Shaping a minibinder for the arsenite metallochaperone ArsD

Target, bacterial ArsD: MKTIEIFDPSLCCSTGVCGPSVDTDLMRIASSLDKLKKQGAIILRHNLNTEPQAYIDHPLVNEQLTKFGVDILPITVVDGEIVLTKKYPTDAQLENWTGLTI

Starting minibinder, 80 residues: SNDREAKREAERILRDNRRFVDEVWRRIRSGDYDRRELRREIRRYIEELEREYEHREDREIKEVVRIVKLILRYLLRQVA

Here is the predicted structure of the unmutated complex.
Amino acid sequence: MKTIEIFDPSLCCSTGVCGPSVDTDLMRIASSLDKLKKQGAIILRHNLNTEPQAYIDHPLVNEQLTKFGVDILPITVVDGEIVLTKKYPTDAQLENWTGLTI
Amino acid sequence: SNDREAKREAERILRDNRRFVDEVWRRIRSGDYDRRELRREIRRYIEELEREYEHREDREIKEVVRIVKLILRYLLRQVA
């Protein structure tokens, strides 16, 4: 089973309901990741506001931020490789990487 | 050493940024803010960081200043 890391932009919260408006894609991804975690998937999620050191310490992520700025976020890393930028993964992509069903 | 001092300073920059960002989000969540004033506060913070650290050559300082500026510019767009 692969390890998934998602490097979020500067979010108020990961669920998408703490700001002035509701972000349905954030709600979807939070729900999907929770369902996969409950099935034993290894998923780490980072927030630029609270974990800036994680972005600095990840050579590939740091390189992307240096070259492209925050518009490159979110970034998805699967087993140490960047597989997606600027978008959150779809449920189909998550299912493919984990071998699990959402 | 100068290396230890730079690392401590970088840690302070991150802590100060985290406190500022948390306060901005608290205001946004509560709706208790004036948009123009809050944007001005964020811009002033960026300008102060640039003025204070732009000339620093310490790798740790450069890396953390770069990333906190990215955070603050993103935050500024959220208050747009």

The site on ArsD combines loops with helical surface, and the binder meets it with helices 1 and 3. Along helix 1, binder Leu14, Arg18 and Val21 rest against target Pro52, Thr50 and Asn49, respectively. Farther on, binder Trp25, Ile28 and Arg29 reach the target loop carrying Cys12, Cys18 and Pro20.

Helix 3 covers more hydrophobic ground. Binder Glu63, Ile67 and Ile71 share a patch formed by target Leu48, Pro52 and Ile56. Binder Leu70 meets target Leu65 and Val70, and binder Tyr74 lies against target Pro9, Ser10 and Val70. Binder Arg66 hydrogen-bonds to target Asn62 and Thr66, while binder Arg77 forms a salt bridge with target Asp71.

All structures and binding outcomes here come from computation, not from experiment. Every replacement is in the binder, and each mutant is compared with the baseline, the best design up to that point.

1. Q: What does E63W do on helix 3? A: It is predicted to impair binding. Binder Glu63 lies against target Ile56, and a tryptophan might seem a natural partner for that hydrophobic residue. The mutant cannot be placed reliably, however, so crowding by the large ring is only a possible explanation. Glu63 stays.

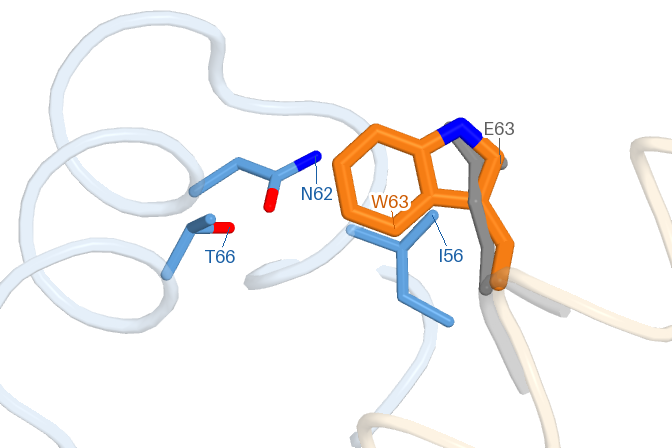
E63W is shown near target Ile56, Asn62 and Thr66, with the old side chain gray, the new one orange and target residues blue. These views use one predicted model apiece and draw its polar contacts as dashes; the text goes by what most predictions agree on, which may be fewer bonds.

2. Q: How does V21T, which puts a hydroxyl in place of a methyl on helix 1, fare? A: Predicted binding is about the same. Valine's packing against target Asn49 gives way to a hydrogen bond, and binder Arg66 adds packing against target Thr66. The new bond may only repay the cost of taking polar groups out of water. The baseline keeps Val21.

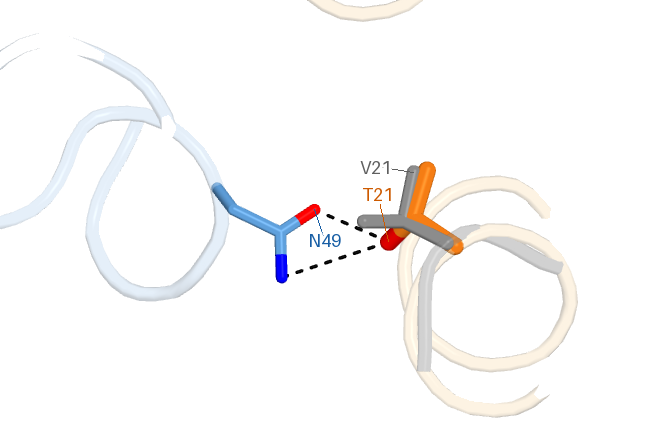
V21T is shown beside target Asn49.

3. Q: What follows when R18Y/W25Y/E63K/I67W alters both contact helices? A: The modelled interaction gets weaker, and the set is dropped. In the baseline, binder Arg18 and Trp25 touch target Thr50 and Cys12, while binder Glu63 and Ile67 sit on the hydrophobic patch. The mutant has no dependable bound arrangement. Tryptophan may be too large at position 67, but no single replacement can be blamed.

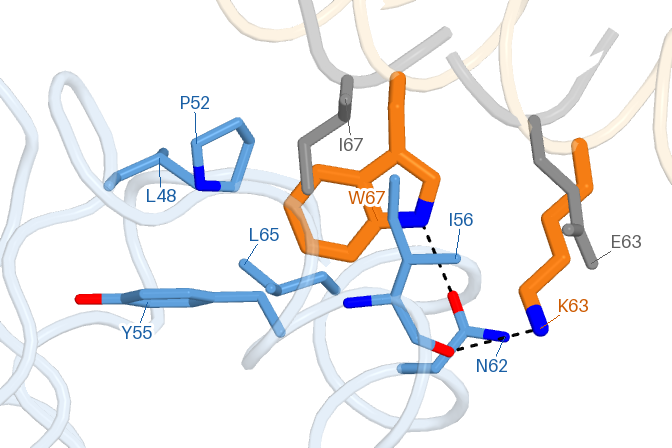
I67W and E63K are shown with target Leu48, Pro52, Ile56 and their neighbours.

4. Q: How does helix 1 take L14Y? A: This mutant is expected to reduce affinity sharply, so Leu14 remains. The leucine fits against target Pro52, whereas the tyrosine version finds no convincing placement. Aromatic rings often stack well on proline, but this one may be too long for the available space.

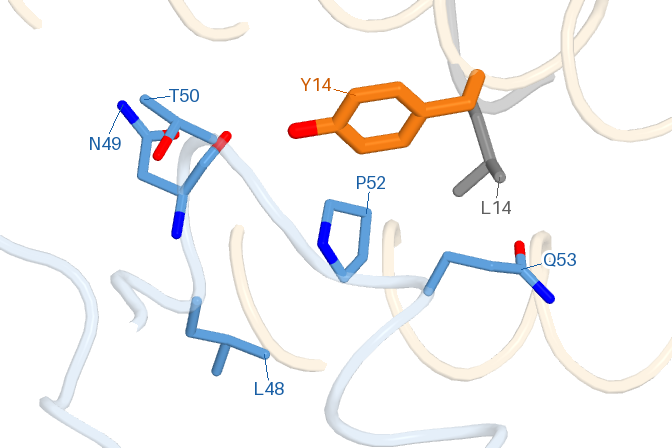
L14Y is shown near target Thr50, Pro52 and Gln53.

5. Q: What is the effect of I28V/R66L/L70T/I71G? A: The modelled interaction gets much weaker, and none of these is kept. The original residues pack against target Pro20, Leu48, Leu65 and Val70 and hydrogen-bond to target Asn62 and Thr66. The new contacts are uncertain. Leucine cannot make arginine's side-chain hydrogen bonds, smaller residues offer less packing, and glycine tends to destabilize helices, so several causes may combine.

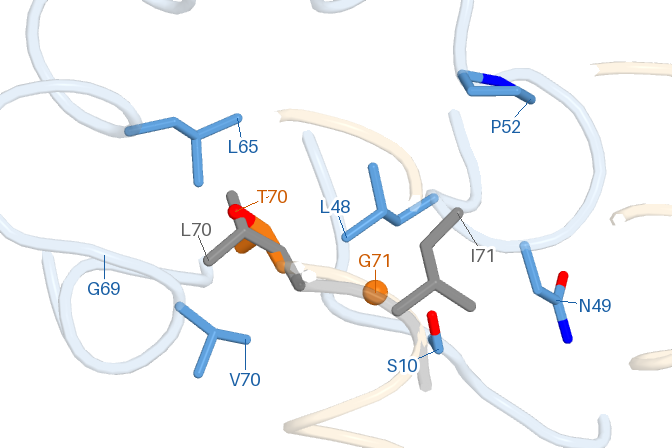
L70T and I71G are shown with target residues including Leu48, Leu65 and Val70.

6. Q: What happens when W25R brings a positive charge to the target's cysteine-bearing loop? A: Expected affinity holds roughly steady. Tryptophan touches target Cys12, while arginine hydrogen-bonds to the side chain of target Ser10 and the backbone of target Ser10 and Leu11. Meanwhile, binder Ile28, Arg29 and Ile67 lose contact with target Pro20, Cys12 and Leu48, respectively. The gains and losses may cancel, and the baseline stands.

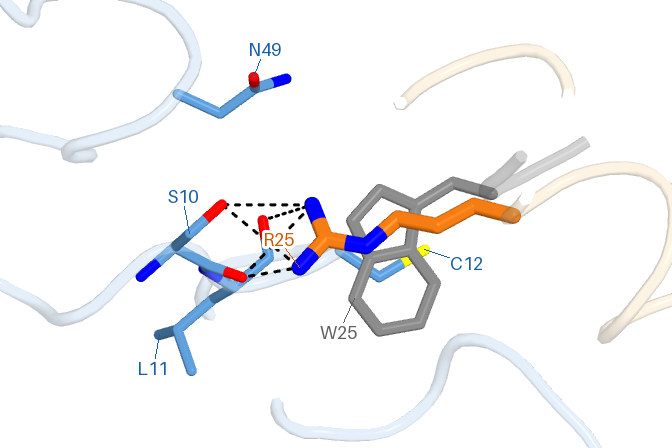
W25R is shown beside target Ser10, Leu11 and Cys12.

7. Q: What does R18Y do by itself? A: It is predicted to diminish binding and is set aside. Binder Arg18 leans on target Thr50, and no trustworthy pose emerges with tyrosine. A rigid ring may suit this polar loop less well than a flexible chain, which could also contribute to the result for mutant 3.

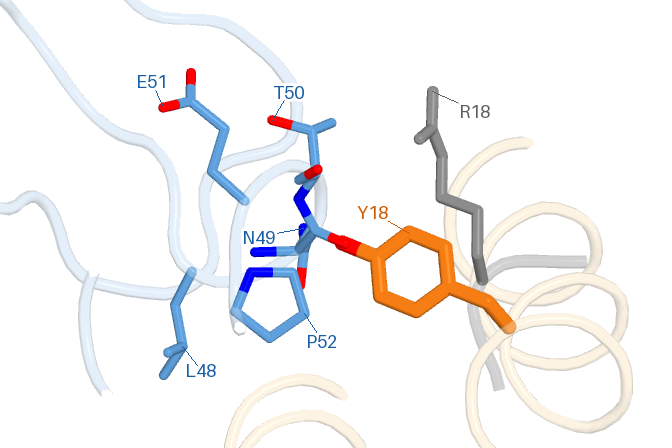
R18Y is laid onto the earlier design's pose, near target Asn49, Thr50 and Glu51.

8. Q: How does I71F, an exchange of hydrophobic residues on helix 3, turn out? A: It is predicted to impair binding severely. Binder Ile71 packs against target Leu48, but the phenylalanine mutant cannot be positioned with confidence. Shape probably matters here as well as hydrophobicity, since a flat ring fills space differently from a branched chain. Ile71 is retained.

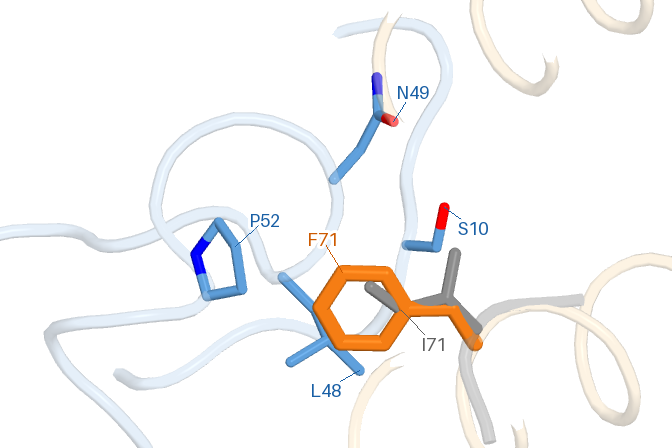
I71F is shown with target Ser10, Leu48, Asn49 and Pro52.

9. Q: What comes of R29N, late in helix 1? A: The modelled interaction is essentially unchanged. Arginine reaches target Cys12 and Cys18, whereas the shorter asparagine touches target Gly19, and binder Ile28 leaves target Pro20. This end of the interface appears tolerant of rearrangement. Arg29 stays in the baseline.

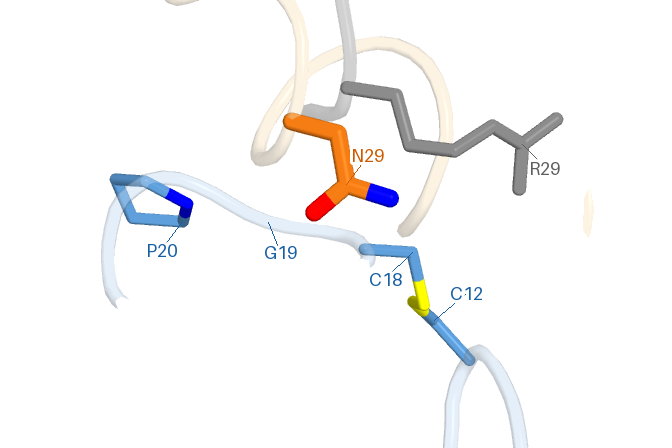
R29N is shown near target Cys12, Cys18, Gly19 and Pro20.

10. Q: What does a smaller ring, W25F, do? A: It is predicted to improve binding, and this mutant becomes the baseline. Phenylalanine keeps the contact with target Cys12 and adds target Leu11, while binder Asp22 gains a hydrogen bond to target Asn49. The compact, nonpolar ring may settle better against the loop, outweighing the contacts lost between binder Ile28 and target Pro20 and between binder Ile67 and target Leu48.

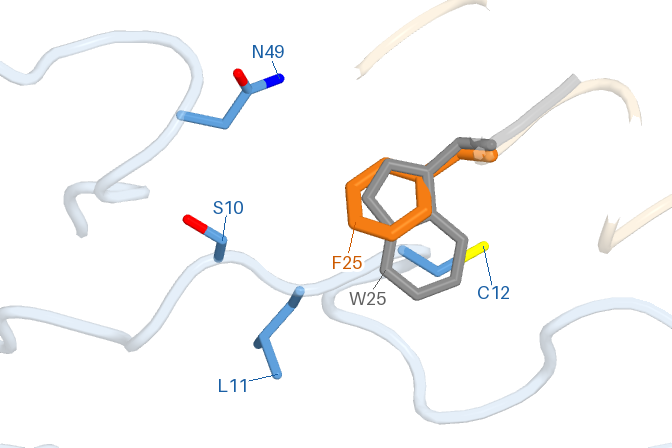
W25F is shown with target Ser10, Leu11, Cys12 and Asn49.

11. Q: With Phe25 in place, how does L14H fare? A: The modelled interaction gets weaker, so leucine is kept. Histidine still touches target Pro52 and adds a hydrogen bond to the backbone of target Asn49, while binder Ile67 gains packing against the same proline. These contacts do not explain the decline, though partly burying a polar ring may carry a cost.

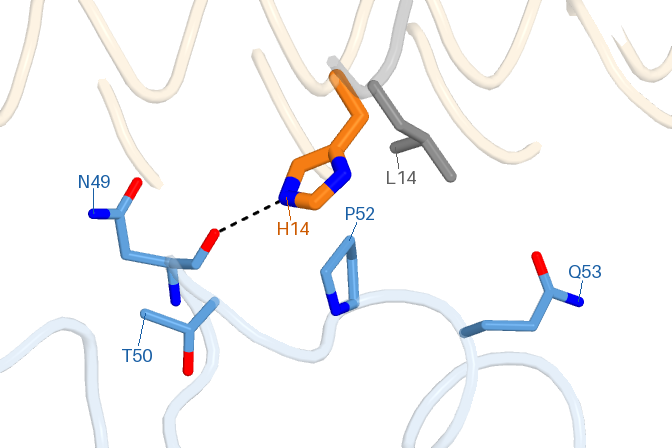
L14H is shown beside target Asn49, Thr50 and Pro52.

12. Q: What happens when Y74Q trades a ring for an amide on helix 3? A: The replacement is expected to enhance affinity and joins the baseline. Glutamine preserves tyrosine's packing against target Pro9, Ser10 and Val70 and hydrogen-bonds to the backbone of that serine. Binder Gln78 also bonds to that backbone, and binder Arg18 picks up target Asn49. A flexible amide plausibly suits a loop with backbone groups available for pairing.

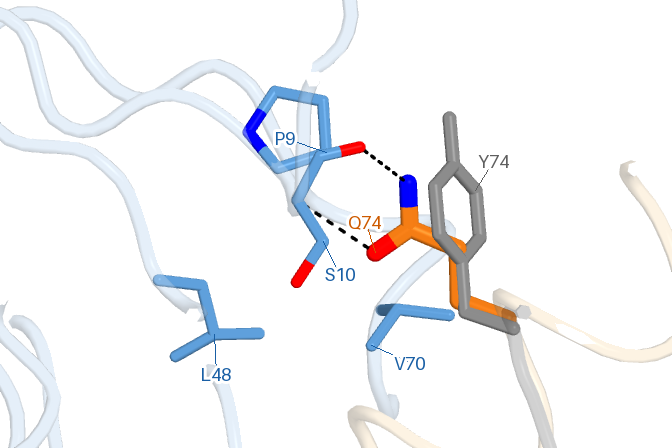
Y74Q is shown with target Pro9, Ser10, Leu48 and Val70.

13. Q: What does L14H do alongside both Phe25 and Gln74? A: Again it is predicted to diminish binding, and Leu14 stays. Histidine touches target Thr50 as well as Pro52, but binder Phe25 loses a contact with target Ser10. That distant loss may reflect a small shift of helix 1.

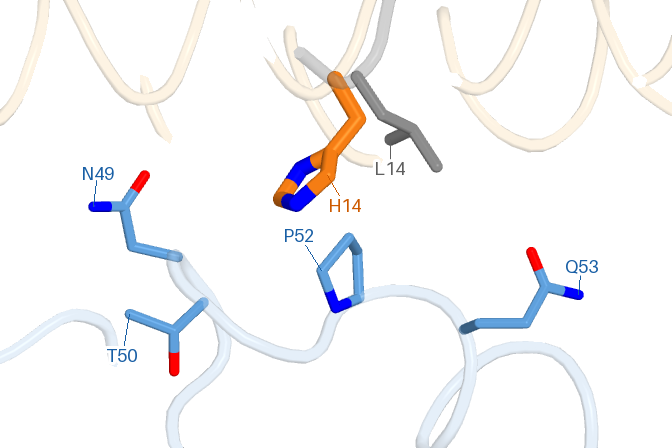
L14H is shown near target Thr50, Pro52 and Gln53.

14. Q: How does the interface respond to V21H? A: This replacement is expected to reduce affinity and is not carried forward. Histidine packs against target Asn49, as valine does, and hydrogen-bonds to it too. However, binder Arg18 and Asp22 lose their hold on that asparagine, and binder Phe25 parts from target Ser10. The larger side chain seems to make its bond at its neighbours' expense.

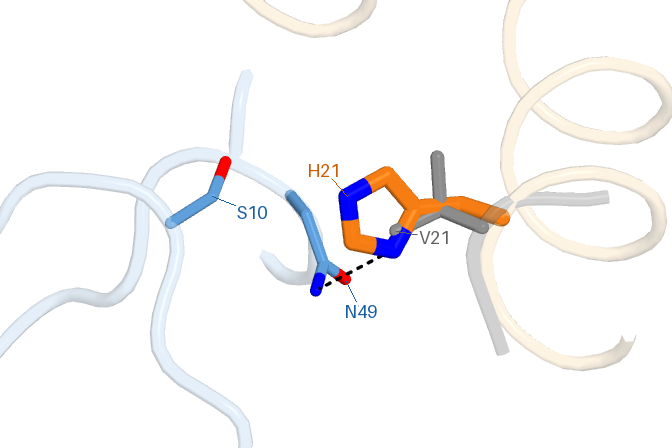
V21H is shown with target Ser10 and Asn49.

15. Q: What results from K7R/L14H/R18E/D22N, all on helix 1? A: Together they are predicted to boost binding, and all enter the baseline. Binder position 7 has no steady target contact before or after, and binder His14 takes over leucine's contact with target Pro52. Binder Glu18 keeps target Thr50 but not Asn49, which binder Asn22 only grazes where aspartate made a hydrogen bond. Binder Phe25 and Gln74 lose packing against target Ser10. The contacts do not account for the gain. Since L14H alone is unfavorable, its companions may either offset its cost or change its surroundings.

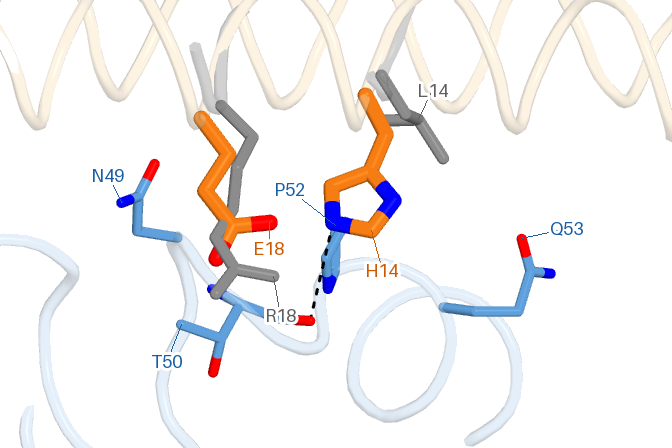
L14H and R18E are shown with target Asn49, Thr50, Pro52 and Gln53.

16. Q: What does E18H do to this baseline? A: The modelled interaction gets far weaker, so Glu18 remains. Histidine touches target Asn49 in addition to Thr50, so the contacts offer no clear cause. Both arginine and glutamate serve at this position, while tyrosine and histidine fare poorly, suggesting that a flexible, charged chain suits it better than a ring.

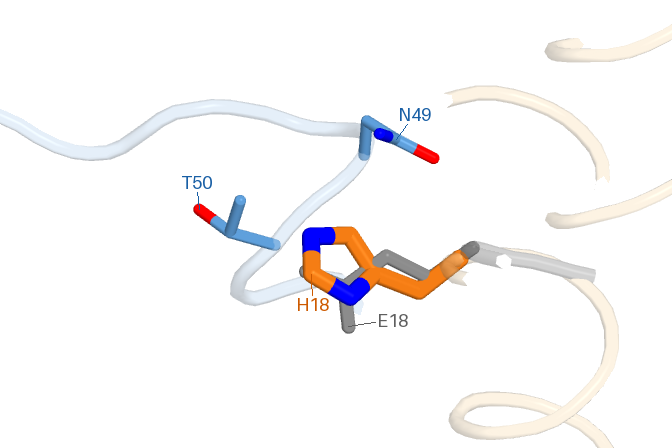
E18H is shown beside target Asn49 and Thr50.

17. Q: What is the effect of V64M on helix 3? A: The modelled interaction gets stronger, and Met64 is kept. Valine only brushes target Ile56, whereas methionine packs against both target Pro52 and Ile56. Binder His14 also gains contact with target Thr50. The longer, flexible side chain probably fills space over the hydrophobic patch that valine cannot reach.

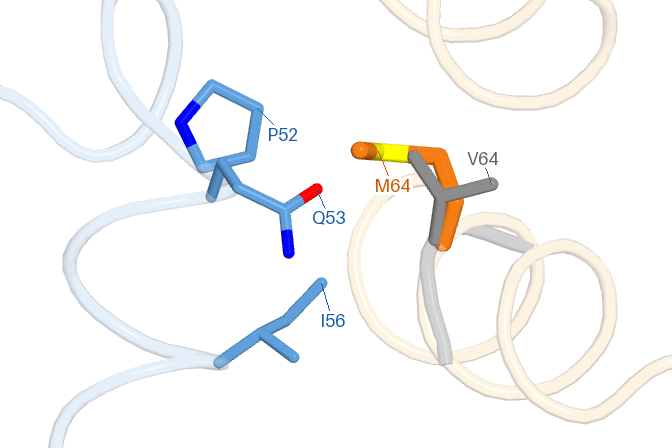
V64M is shown with target Pro52, Gln53 and Ile56.

The best design overall is mutant 17, which carries K7R/L14H/R18E/D22N/W25F/V64M/Y74Q. Its interface is modelled with confidence, and its predicted binding is far stronger than that of the starting design.

Final sequence: SNDREARREAERIHRDNERFVNEVFRRIRSGDYDRRELRREIRRYIEELEREYEHREDREIKEMVRIVKLILRQLLRQVA

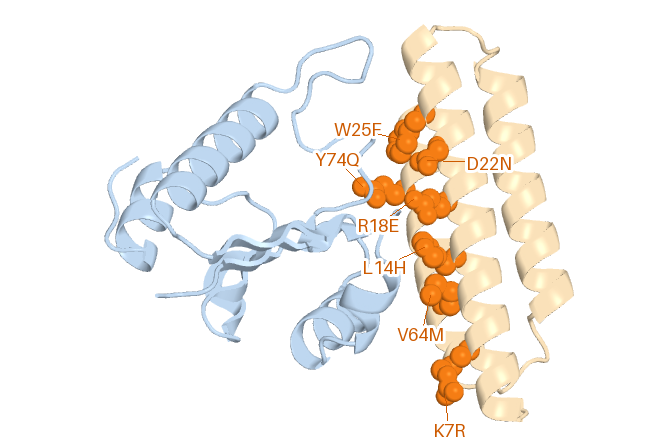
The whole final complex is shown with the target pale blue, the binder pale orange and side chains that differ from the start as orange spheres.

For an ArsD binder, the predictions favor nonaromatic hydrophobic side chains over target Leu48, Pro52 and Ile56. Binder Met64, Ile67 and Ile71 supply them, with Glu63 alongside. Farther along helix 3, binder Arg77 pairs with target Asp71. Glutamine is preferred to tyrosine at binder position 74, although its only steady contact in the final model is with target Val70.

On helix 1, the predictions favor a compact aromatic, binder Phe25, against target Leu11 and Cys12, while binder position 29 accepts arginine or asparagine. Target Asn49 suits a small residue at binder position 21 and takes a hydrogen bond from binder Asn22 in the final model. Target Thr50 suits a flexible, charged residue at binder position 18. Against target Pro52, binder position 14 takes leucine, or histidine when accompanied by K7R/R18E/D22N.

The predictions argue against tyrosine at binder position 14, tyrosine or histidine at 18, histidine at 21, tryptophan at 63, phenylalanine at 71, and shrinking several contact residues at once. They also suggest weighing any new hydrogen bond against what its neighbours lose.